The target is a YCII-related domain-containing protein from a Verrucomicrobiota bacterium, possibly one domain of the full protein. The binder is a nanobody.

Target sequence: MYVLRLVPRLYSDSNWTKEDETVLERHFARFQEATKSGQLILAGRTKEPGDKTFGIAIFEAPDETAARAFMQADPAVAGGLMTAELHPFAVALERKNP

Starting nanobody: QVQLVETGGGLVQAGGSLRLSCATSGFTIGTSWLGWYRQAPGKERELVASIFIGISIEYADSVKGRFTISRDNAKNTISLEMNSLKPDDTAVYYCNIISYSNPGEENWGQGTQVTVSS

Predicted structure:
Amino acid sequence: MYVLRLVPRLYSDSNWTKEDETVLERHFARFQEATKSGQLILAGRTKEPGDKTFGIAIFEAPDETAARAFMQADPAVAGGLMTAELHPFAVALERKNP
Amino acid sequence: QVQLVETGGGLVQAGGSLRLSCATSGFTIGTSWLGWYRQAPGKERELVASIFIGISIEYADSVKGRFTISRDNAKNTISLEMNSLKPDDTAVYYCNIISYSNPGEENWGQGTQVTVSS
């Protein structure tokens, strides 16, 4: 699992550049592909206002090195839109069908 | 300041078409969640169509194949093309934006009336 937070420049809609929009599109496209392959189990964002909102990505990786590489390759992280923090994570409960 | 204004509603015969437009200001619609909702008298507001970052488009089952949501980032407008209209489509239609920077704030227009006569 990794936690995503916007960099402070992006707390205001008016500060988004067209380059930032392109990077965000790549971020979501990557998540859509990872969901289809089964690597990404769940991704979402809190509906908290402003600087309090955060995203989560819950995913499978064979080890911590692969998990960190997956997080660091996120276009939003590599492109400087978001910071990310990796957390080892175990699924305790999951509903049968999403 | 942030604003949303719906236009394009009106009275139309069953089988007819309408195009709704939502003029927006103060948003980056290219990174936002964009939606059209409707509310008939005595009913709850329901999602009709949504578009997220241009890659995820969803429709209510009752409108699939008849309605098309689109956006124009250069004009800051969100559109709903409505074809093959039915009396059951009669409602006030609202556009909705949730910005990427502040997903806790829901932004709604005042709505536009759509009336489909049999």

Numbering runs sequentially along each chain and follows no antibody scheme. The target's site combines a helix bearing Glu21, Leu24, Glu25 and Phe28, strand residues Leu6, Arg45 and Met82, and the stretches from Leu10 to Trp16 and Thr46 to Thr53.

All structures here, and every gain or loss in binding, are computed rather than measured. Each mutant is built on and compared with the template, the best design so far.

## Positions 28, 31 and 103

What does T28S+T31I+P103L do? In CDR1, Thr28 hydrogen-bonds to the backbone of target Asp13, and Thr31 rests against target Trp16, Glu21 and Leu24. In CDR3, Pro103 meets target Lys47 and Thr53.

The mutant is predicted to weaken binding. Ser28 and Ile31 keep similar partners, while Leu103 trades Thr53 for Arg45. The binder's Ser101 loses hydrogen bonds to target Leu10 and Trp16, perhaps because CDR3 shifts without its rigid proline.

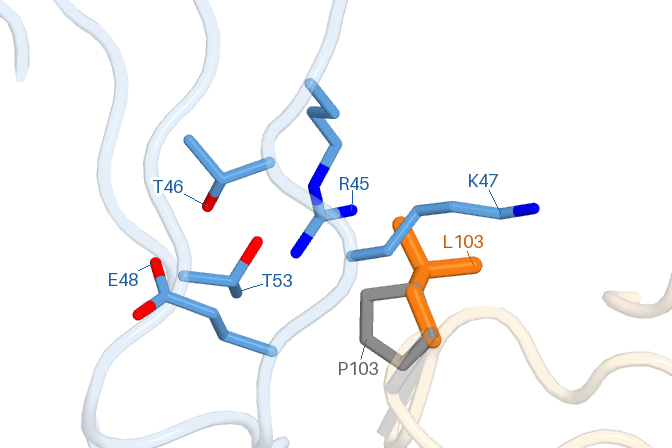
P103L beside target Arg45, Lys47 and Thr53, with the old side chain gray, the new one orange and target residues blue. In every panel, a dashed line is a polar contact in that particular model; the text goes by what most predictions agree on, which may be fewer bonds.

## Positions 55, 102 and 103

How does I55V+N102R+P103R fare? Ile55 in CDR2 contacts target Phe28, Ala29 and Gln32. Asn102 grazes target Glu48, Pro49 and Gly50, next to Pro103 at Lys47 and Thr53.

It is predicted to impair binding severely, and no reliable complex emerges. The arginines may be unwelcome near target Arg45 and Lys47, though no new contacts can be read.

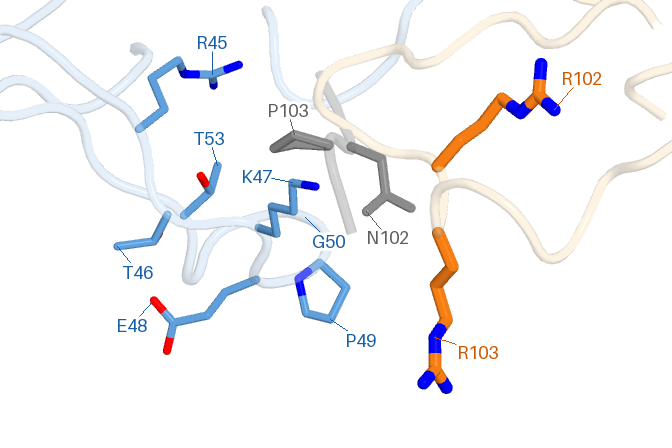
N102R+P103R overlaid on the template's pose, near target Arg45, Lys47 and Glu48.

## Positions 101 and 102

What follows from S101M+N102T? Besides Asn102, this replaces Ser101, which lies against target Tyr11 and hydrogen-bonds to Asp13, Trp16 and the Leu10 backbone.

Predicted binding weakens sharply, and the nanobody cannot be placed with confidence. Methionine is bulkier and has no hydroxyl, so it probably cannot sustain serine's bonds, although Thr102 may also contribute.

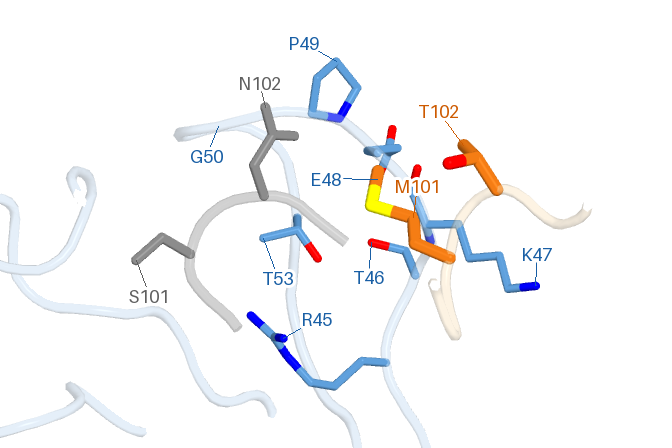
S101M+N102T overlaid on the template's pose, near target Lys47, Glu48, Pro49 and Gly50.

## Positions 31 and 100

What is the effect of T31K+Y100E? Thr31 and CDR3's Tyr100 both touch target Trp16 and Leu24. Tyr100 also reaches Leu6, Arg45 and Met82, and its backbone bonds to Arg45.

The pair is predicted to impair binding. Lys31 forms a salt bridge with target Asp13, and Glu100 with Arg45, but position 100 loses Leu6 and Met82. The ion pairs seemingly fail to repay the lost hydrophobic packing.

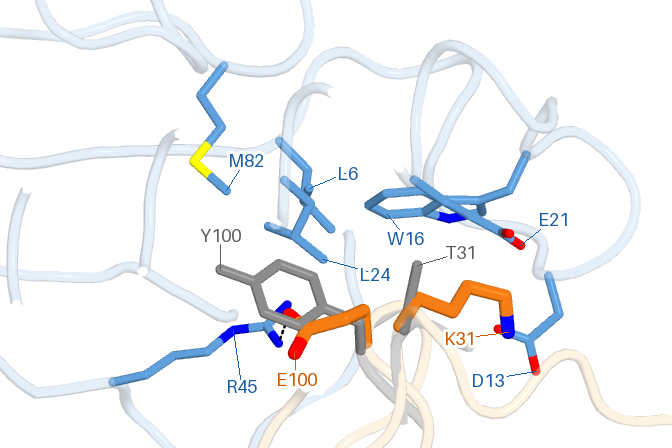
T31K+Y100E among target Leu6, Asp13, Trp16, Arg45 and Met82.

## Positions 53 and 102

How does I53S+N102V compare? Ile53 in CDR2 sits against Leu24, Glu25 and Phe28 on the target helix, while Asn102 is peripheral.

The prediction is much weaker binding, with no dependable binding mode. A small polar serine would leave the helix's hydrophobic face poorly covered, though its effect cannot be separated from that of Val102.

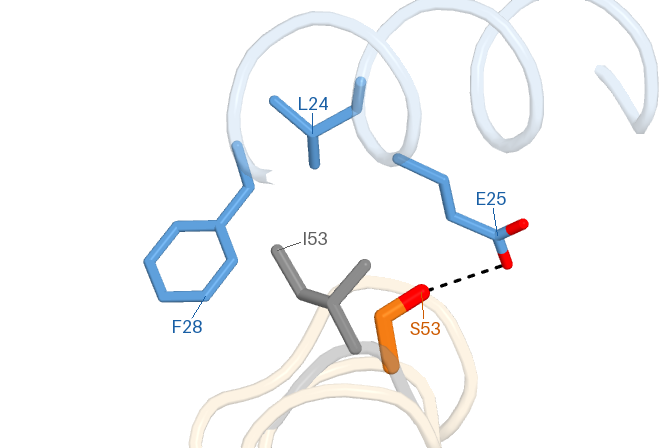
I53S beside target Leu24, Glu25 and Phe28.

## Positions 28, 29 and 30

What happens with T28R+I29V+G30R in CDR1? Thr28 touches target Asp13 and Glu21, Ile29 has no lasting partner, and Gly30 only brushes Glu21 and Glu25.

This mutant is predicted to strengthen binding and becomes the template. Arg28 forms a salt bridge with target Glu21 and bonds to the Asp13 and Trp16 backbones. Arg30 pairs with Glu21 and Glu25 and bonds to Thr22 and the Lys18 backbone. Val29 makes no stable contact, so the gain likely comes from long, positive side chains meeting an acidic surface.

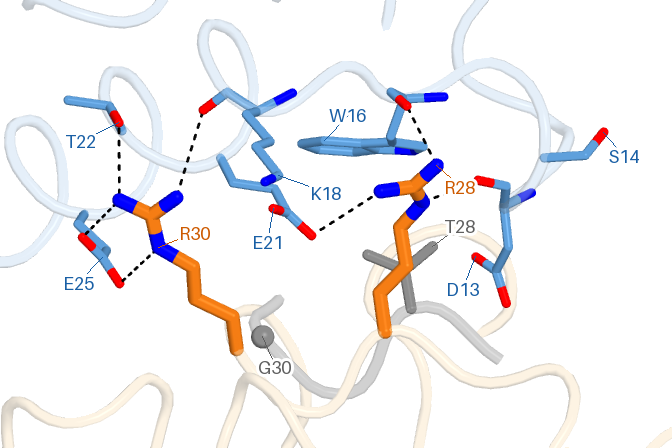
T28R+G30R with target Asp13, Trp16, Lys18, Glu21, Thr22 and Glu25.

## Positions 30 and 100

What comes of R30Y+Y100R? Arg30 holds the target's helix glutamates, and Tyr100 occupies the patch around Leu6, Leu24, Phe28 and Met82.

Binding is predicted to weaken. Tyr30 retains only a contact with target Glu21. Arg100 leaves those hydrophobic partners for salt bridges with Asp13 and Glu21, and the binder's Arg28 loses its bonds to the target backbone. Each side chain appears mismatched to its new surroundings.

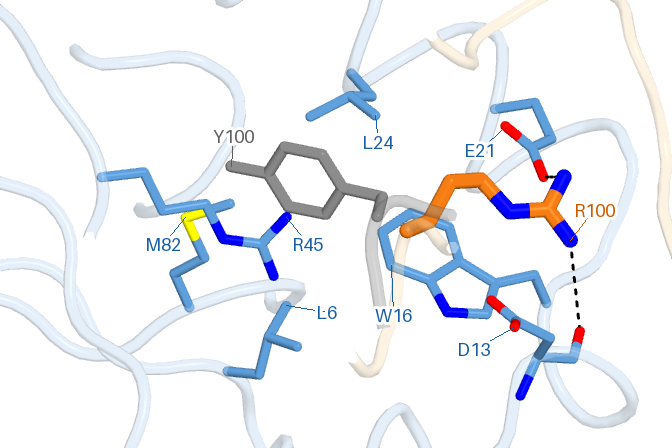
Y100R with target Leu6, Asp13, Trp16, Glu21 and Met82.

## Position 105

What does E105K do on its own? Glu105, in CDR3, has no persistent contact with the target.

The substitution is predicted to improve binding and is carried forward. Lys105 has no persistent partner either, so contacts do not explain the gain. Longer-range attraction to the site's acidic residues is one possibility.

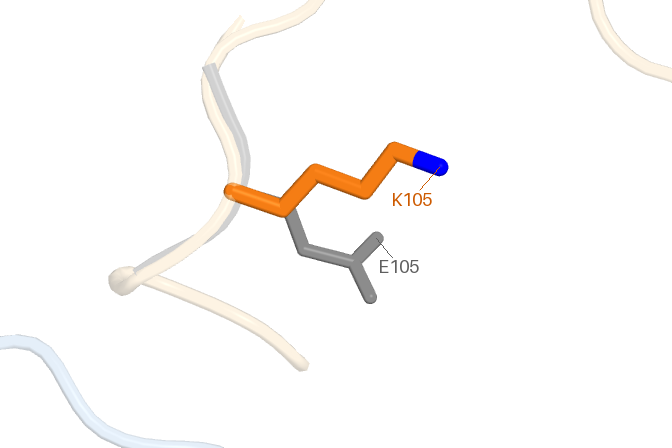
E105K, with no target residue near enough to be drawn.

## Positions 103 and 104

How does P103D+G104H turn out? Pro103 now lies against target Arg45, Lys47, Glu48 and Thr53, and Gly104 skims Lys47 and Glu48.

A large loss of binding is predicted, and the complex cannot be modelled reliably. Proline and glycine have unusual backbone preferences, so replacing both may distort CDR3.

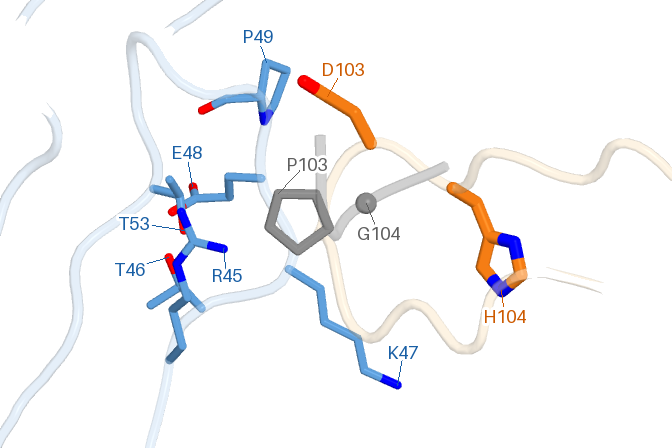
P103D+G104H overlaid on the template's pose, near target Arg45, Lys47, Glu48 and Thr53.

## Positions 52, 53 and 100

What results from F52H+I53H+Y100D? Phe52, Ile53 and Tyr100 all touch target Phe28, and the latter two also cover Leu24.

These substitutions are predicted to impair binding greatly. His52 hardly reaches Phe28, and His53 keeps only that partner. Asp100 pairs with target Arg45 but loses Leu6, Phe28 and Met82. The more polar side chains probably leave too much hydrophobic surface uncovered.

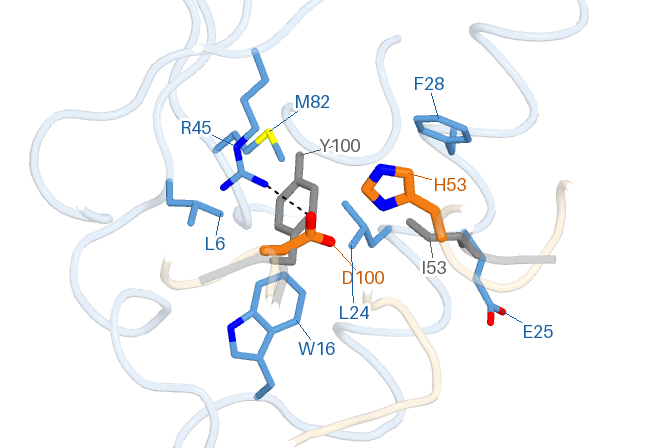
I53H+Y100D against target Leu6, Leu24, Phe28, Arg45 and Met82.

## Positions 28 and 30

What does R28K+R30T bring? Arg28 contacts target Asp13, Trp16 and Glu21, while Arg30 engages Lys18, Glu21, Thr22 and Glu25.

The mutant is predicted to weaken binding. Lys28 preserves the Trp16 bond and Glu21 salt bridge, but Thr30 reaches only Glu21. Being short and neutral, threonine is the likelier cause.

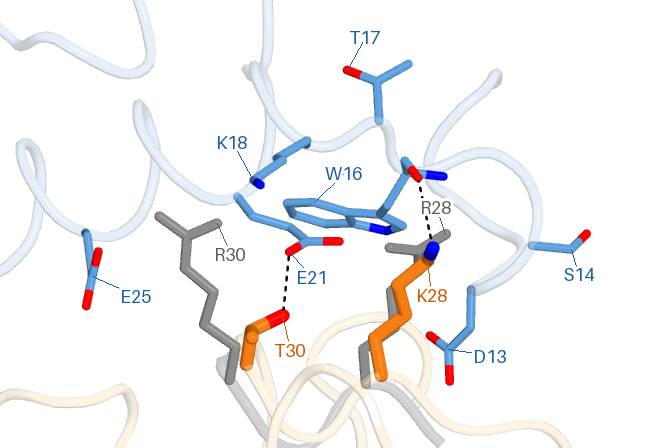
R28K+R30T near target Trp16, Lys18, Glu21 and Glu25.

## Positions 33 and 55

Where does W33Y+I55K lead? Trp33 in CDR1 just grazes target Arg45. Ile55 touches target Phe28 and bonds through its backbone to Gln32.

Predicted binding improves, and the template takes both substitutions. Neither new residue holds a steady contact, and the binder's Tyr100 loses target Phe28. The contacts offer no explanation, and neither substitution can be credited alone.

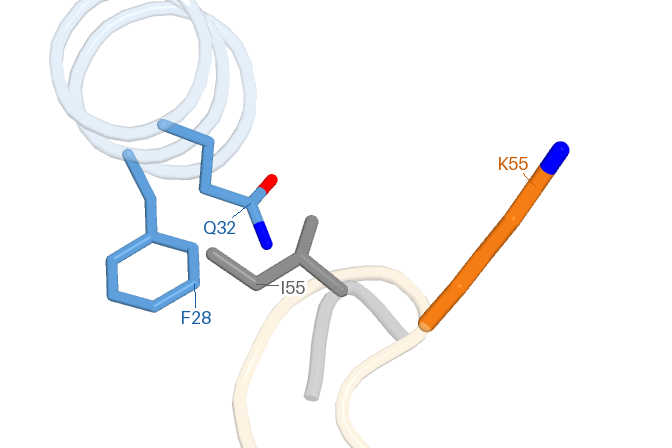
I55K near target Phe28 and Gln32.

## Positions 26, 31 and 102

How does G26Y+T31F+N102Q perform? Gly26 lightly touches target Asp13, Thr31 rests on Glu21 and Leu24, and Asn102 skirts the Glu48 loop.

It is predicted to weaken binding markedly. The nanobody shifts, with Phe31 against target Leu24 and bonding through its backbone to Arg45. Tyr26 and Gln102 contribute little, and Arg30 loses its Lys18 bond and its packing with Glu21. The ring at position 31 may be too large for the original fit.

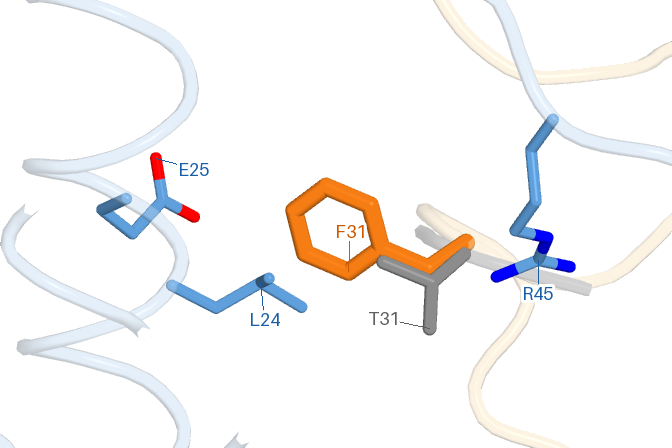
T31F near target Leu24, Glu25 and Arg45, with the old binder overlaid on the new pose.

## Position 100

What does Y100D do alone? Tyr100 contacts target Leu6, Trp16, Leu24, Arg45 and Met82.

This one substitution is predicted to impair binding severely, leaving no trustworthy pose. As the glutamate and arginine mutants also suggest, a charged side chain seems a poor replacement for a ring in this largely hydrophobic pocket.

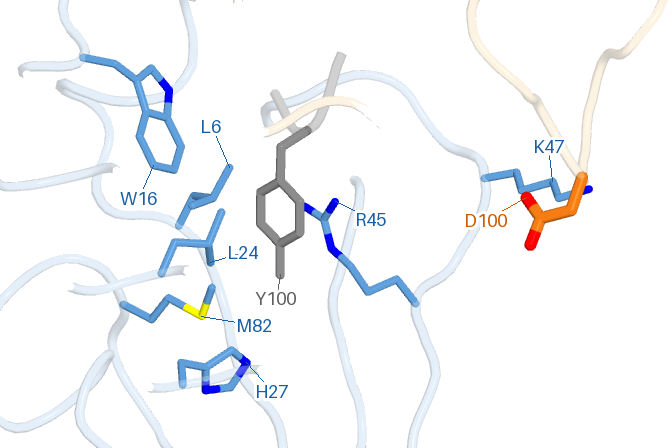
Y100D overlaid on the template's pose, among target Leu6, Trp16, Leu24, Arg45 and Met82.

## Positions 52, 56 and 101

What about F52L+S56R+S101Y? In CDR2, Phe52 meets target Phe28 and Ser56 hydrogen-bonds to Gln32. Ser101 bonds to target Leu10, Asp13 and Trp16.

Binding is predicted to be far weaker. Leu52 and Arg56 lose steady contact, and Tyr101 lies against target Tyr11, Ser12 and Asp13 without serine's hydrogen bonds. Like methionine, tyrosine may be too bulky here, though the CDR2 losses could matter as much.

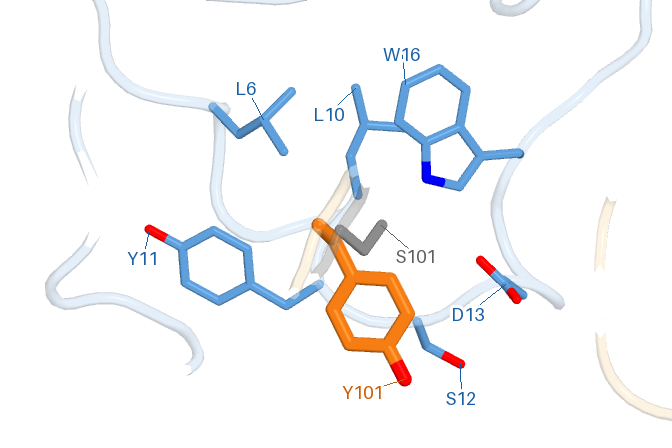
S101Y beside target Leu10, Tyr11, Ser12, Asp13 and Trp16.

## Position 53

What changes with I53A? Ile53 spans target Leu24, Glu25 and Phe28.

The substitution is predicted to impair binding. Ala53 retains only a faint contact with Phe28, and a salt bridge from framework Arg71 to target Glu25 does not compensate. Isoleucine's hydrophobic bulk is probably what counts, consistent with the serine and histidine mutants.

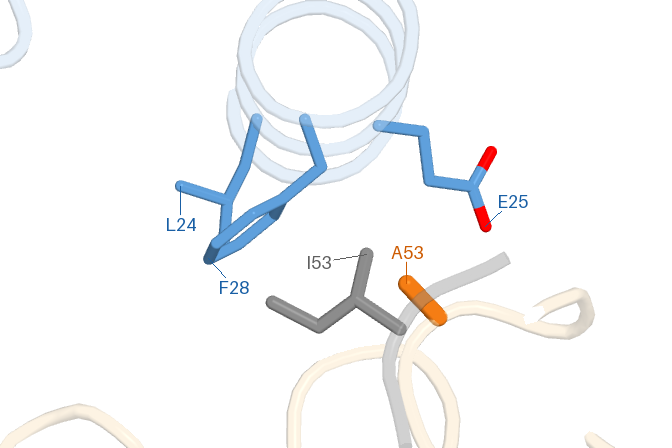
I53A facing target Leu24, Glu25 and Phe28.

## Positions 31 and 99

How does T31L+S99Y fare? Thr31 contacts target Glu21 and Leu24, while Ser99 in CDR3 only brushes Asp13.

The pair is predicted to weaken binding substantially. Leu31 exchanges Leu24 for Trp16, and Tyr99 presses against Asp13. The binder's Arg30 and Ser101 lose their bonds to target Lys18 and Leu10, respectively, suggesting that the added bulk displaces neighbours.

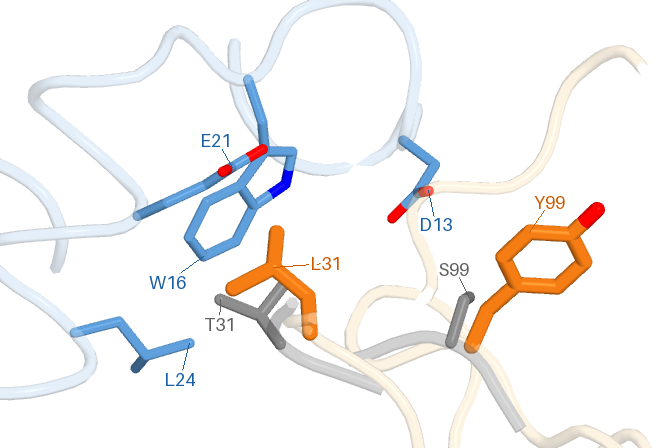
T31L+S99Y near target Asp13, Trp16, Glu21 and Leu24.

## Position 30

What happens with R30G, which restores the starting residue? Arg30 forms salt bridges with target Glu21 and Glu25 and bonds to Lys18 and Thr22.

The reversion is predicted to impair binding. Gly30 scarcely reaches the glutamates. As the sole change, it supports the inference that Arg30 supplies at least part of the earlier CDR1 gain.

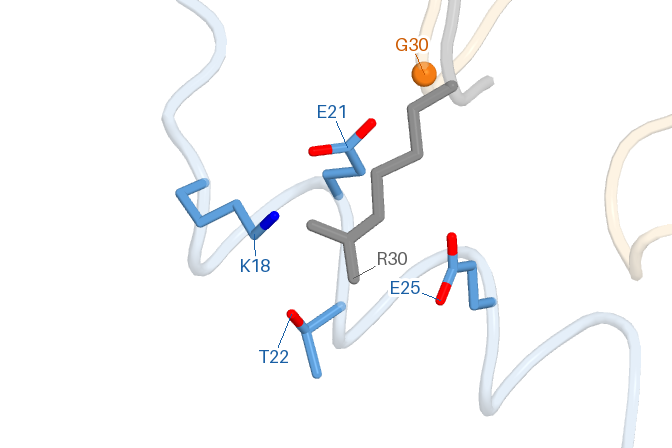
R30G beside target Lys18, Glu21, Thr22 and Glu25.

## What the target asks of a binder

The best design overall carries T28R+I29V+G30R+W33Y+I55K+E105K. It is predicted to bind far more strongly than the starting nanobody, with a confidently modelled interface.

Final nanobody: QVQLVETGGGLVQAGGSLRLSCATSGFRVRTSYLGWYRQAPGKERELVASIFIGKSIEYADSVKGRFTISRDNAKNTISLEMNSLKPDDTAVYYCNIISYSNPGKENWGQGTQVTVSS

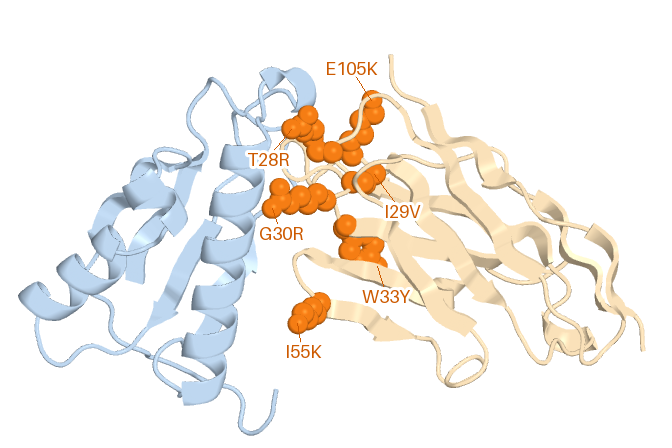
The final complex, with the target pale blue, the binder pale orange and side chains that differ from the start as orange spheres.

The predictions favor a hydrophobic centre with a positive edge. Tyr100 provides an aromatic ring against target Leu6, Trp16, Leu24 and Met82, while Ile53 and Phe52 cover target Phe28. Arg30 and Arg28 provide long, basic side chains for the helix glutamates. Single substitutions support Tyr100, Ile53 and Arg30 directly, and also favor Lys105 away from the interface.

Evidence from combined substitutions favors a small hydrogen-bonding serine at 101, a compact threonine at 31, and an intact Asn102, Pro103 and Gly104. The predictions argue against charge at 100, small or polar residues at 53, and extra bulk at 31 or 101. New salt bridges appear useful where they add to the hydrophobic packing, and a poor trade where they replace it.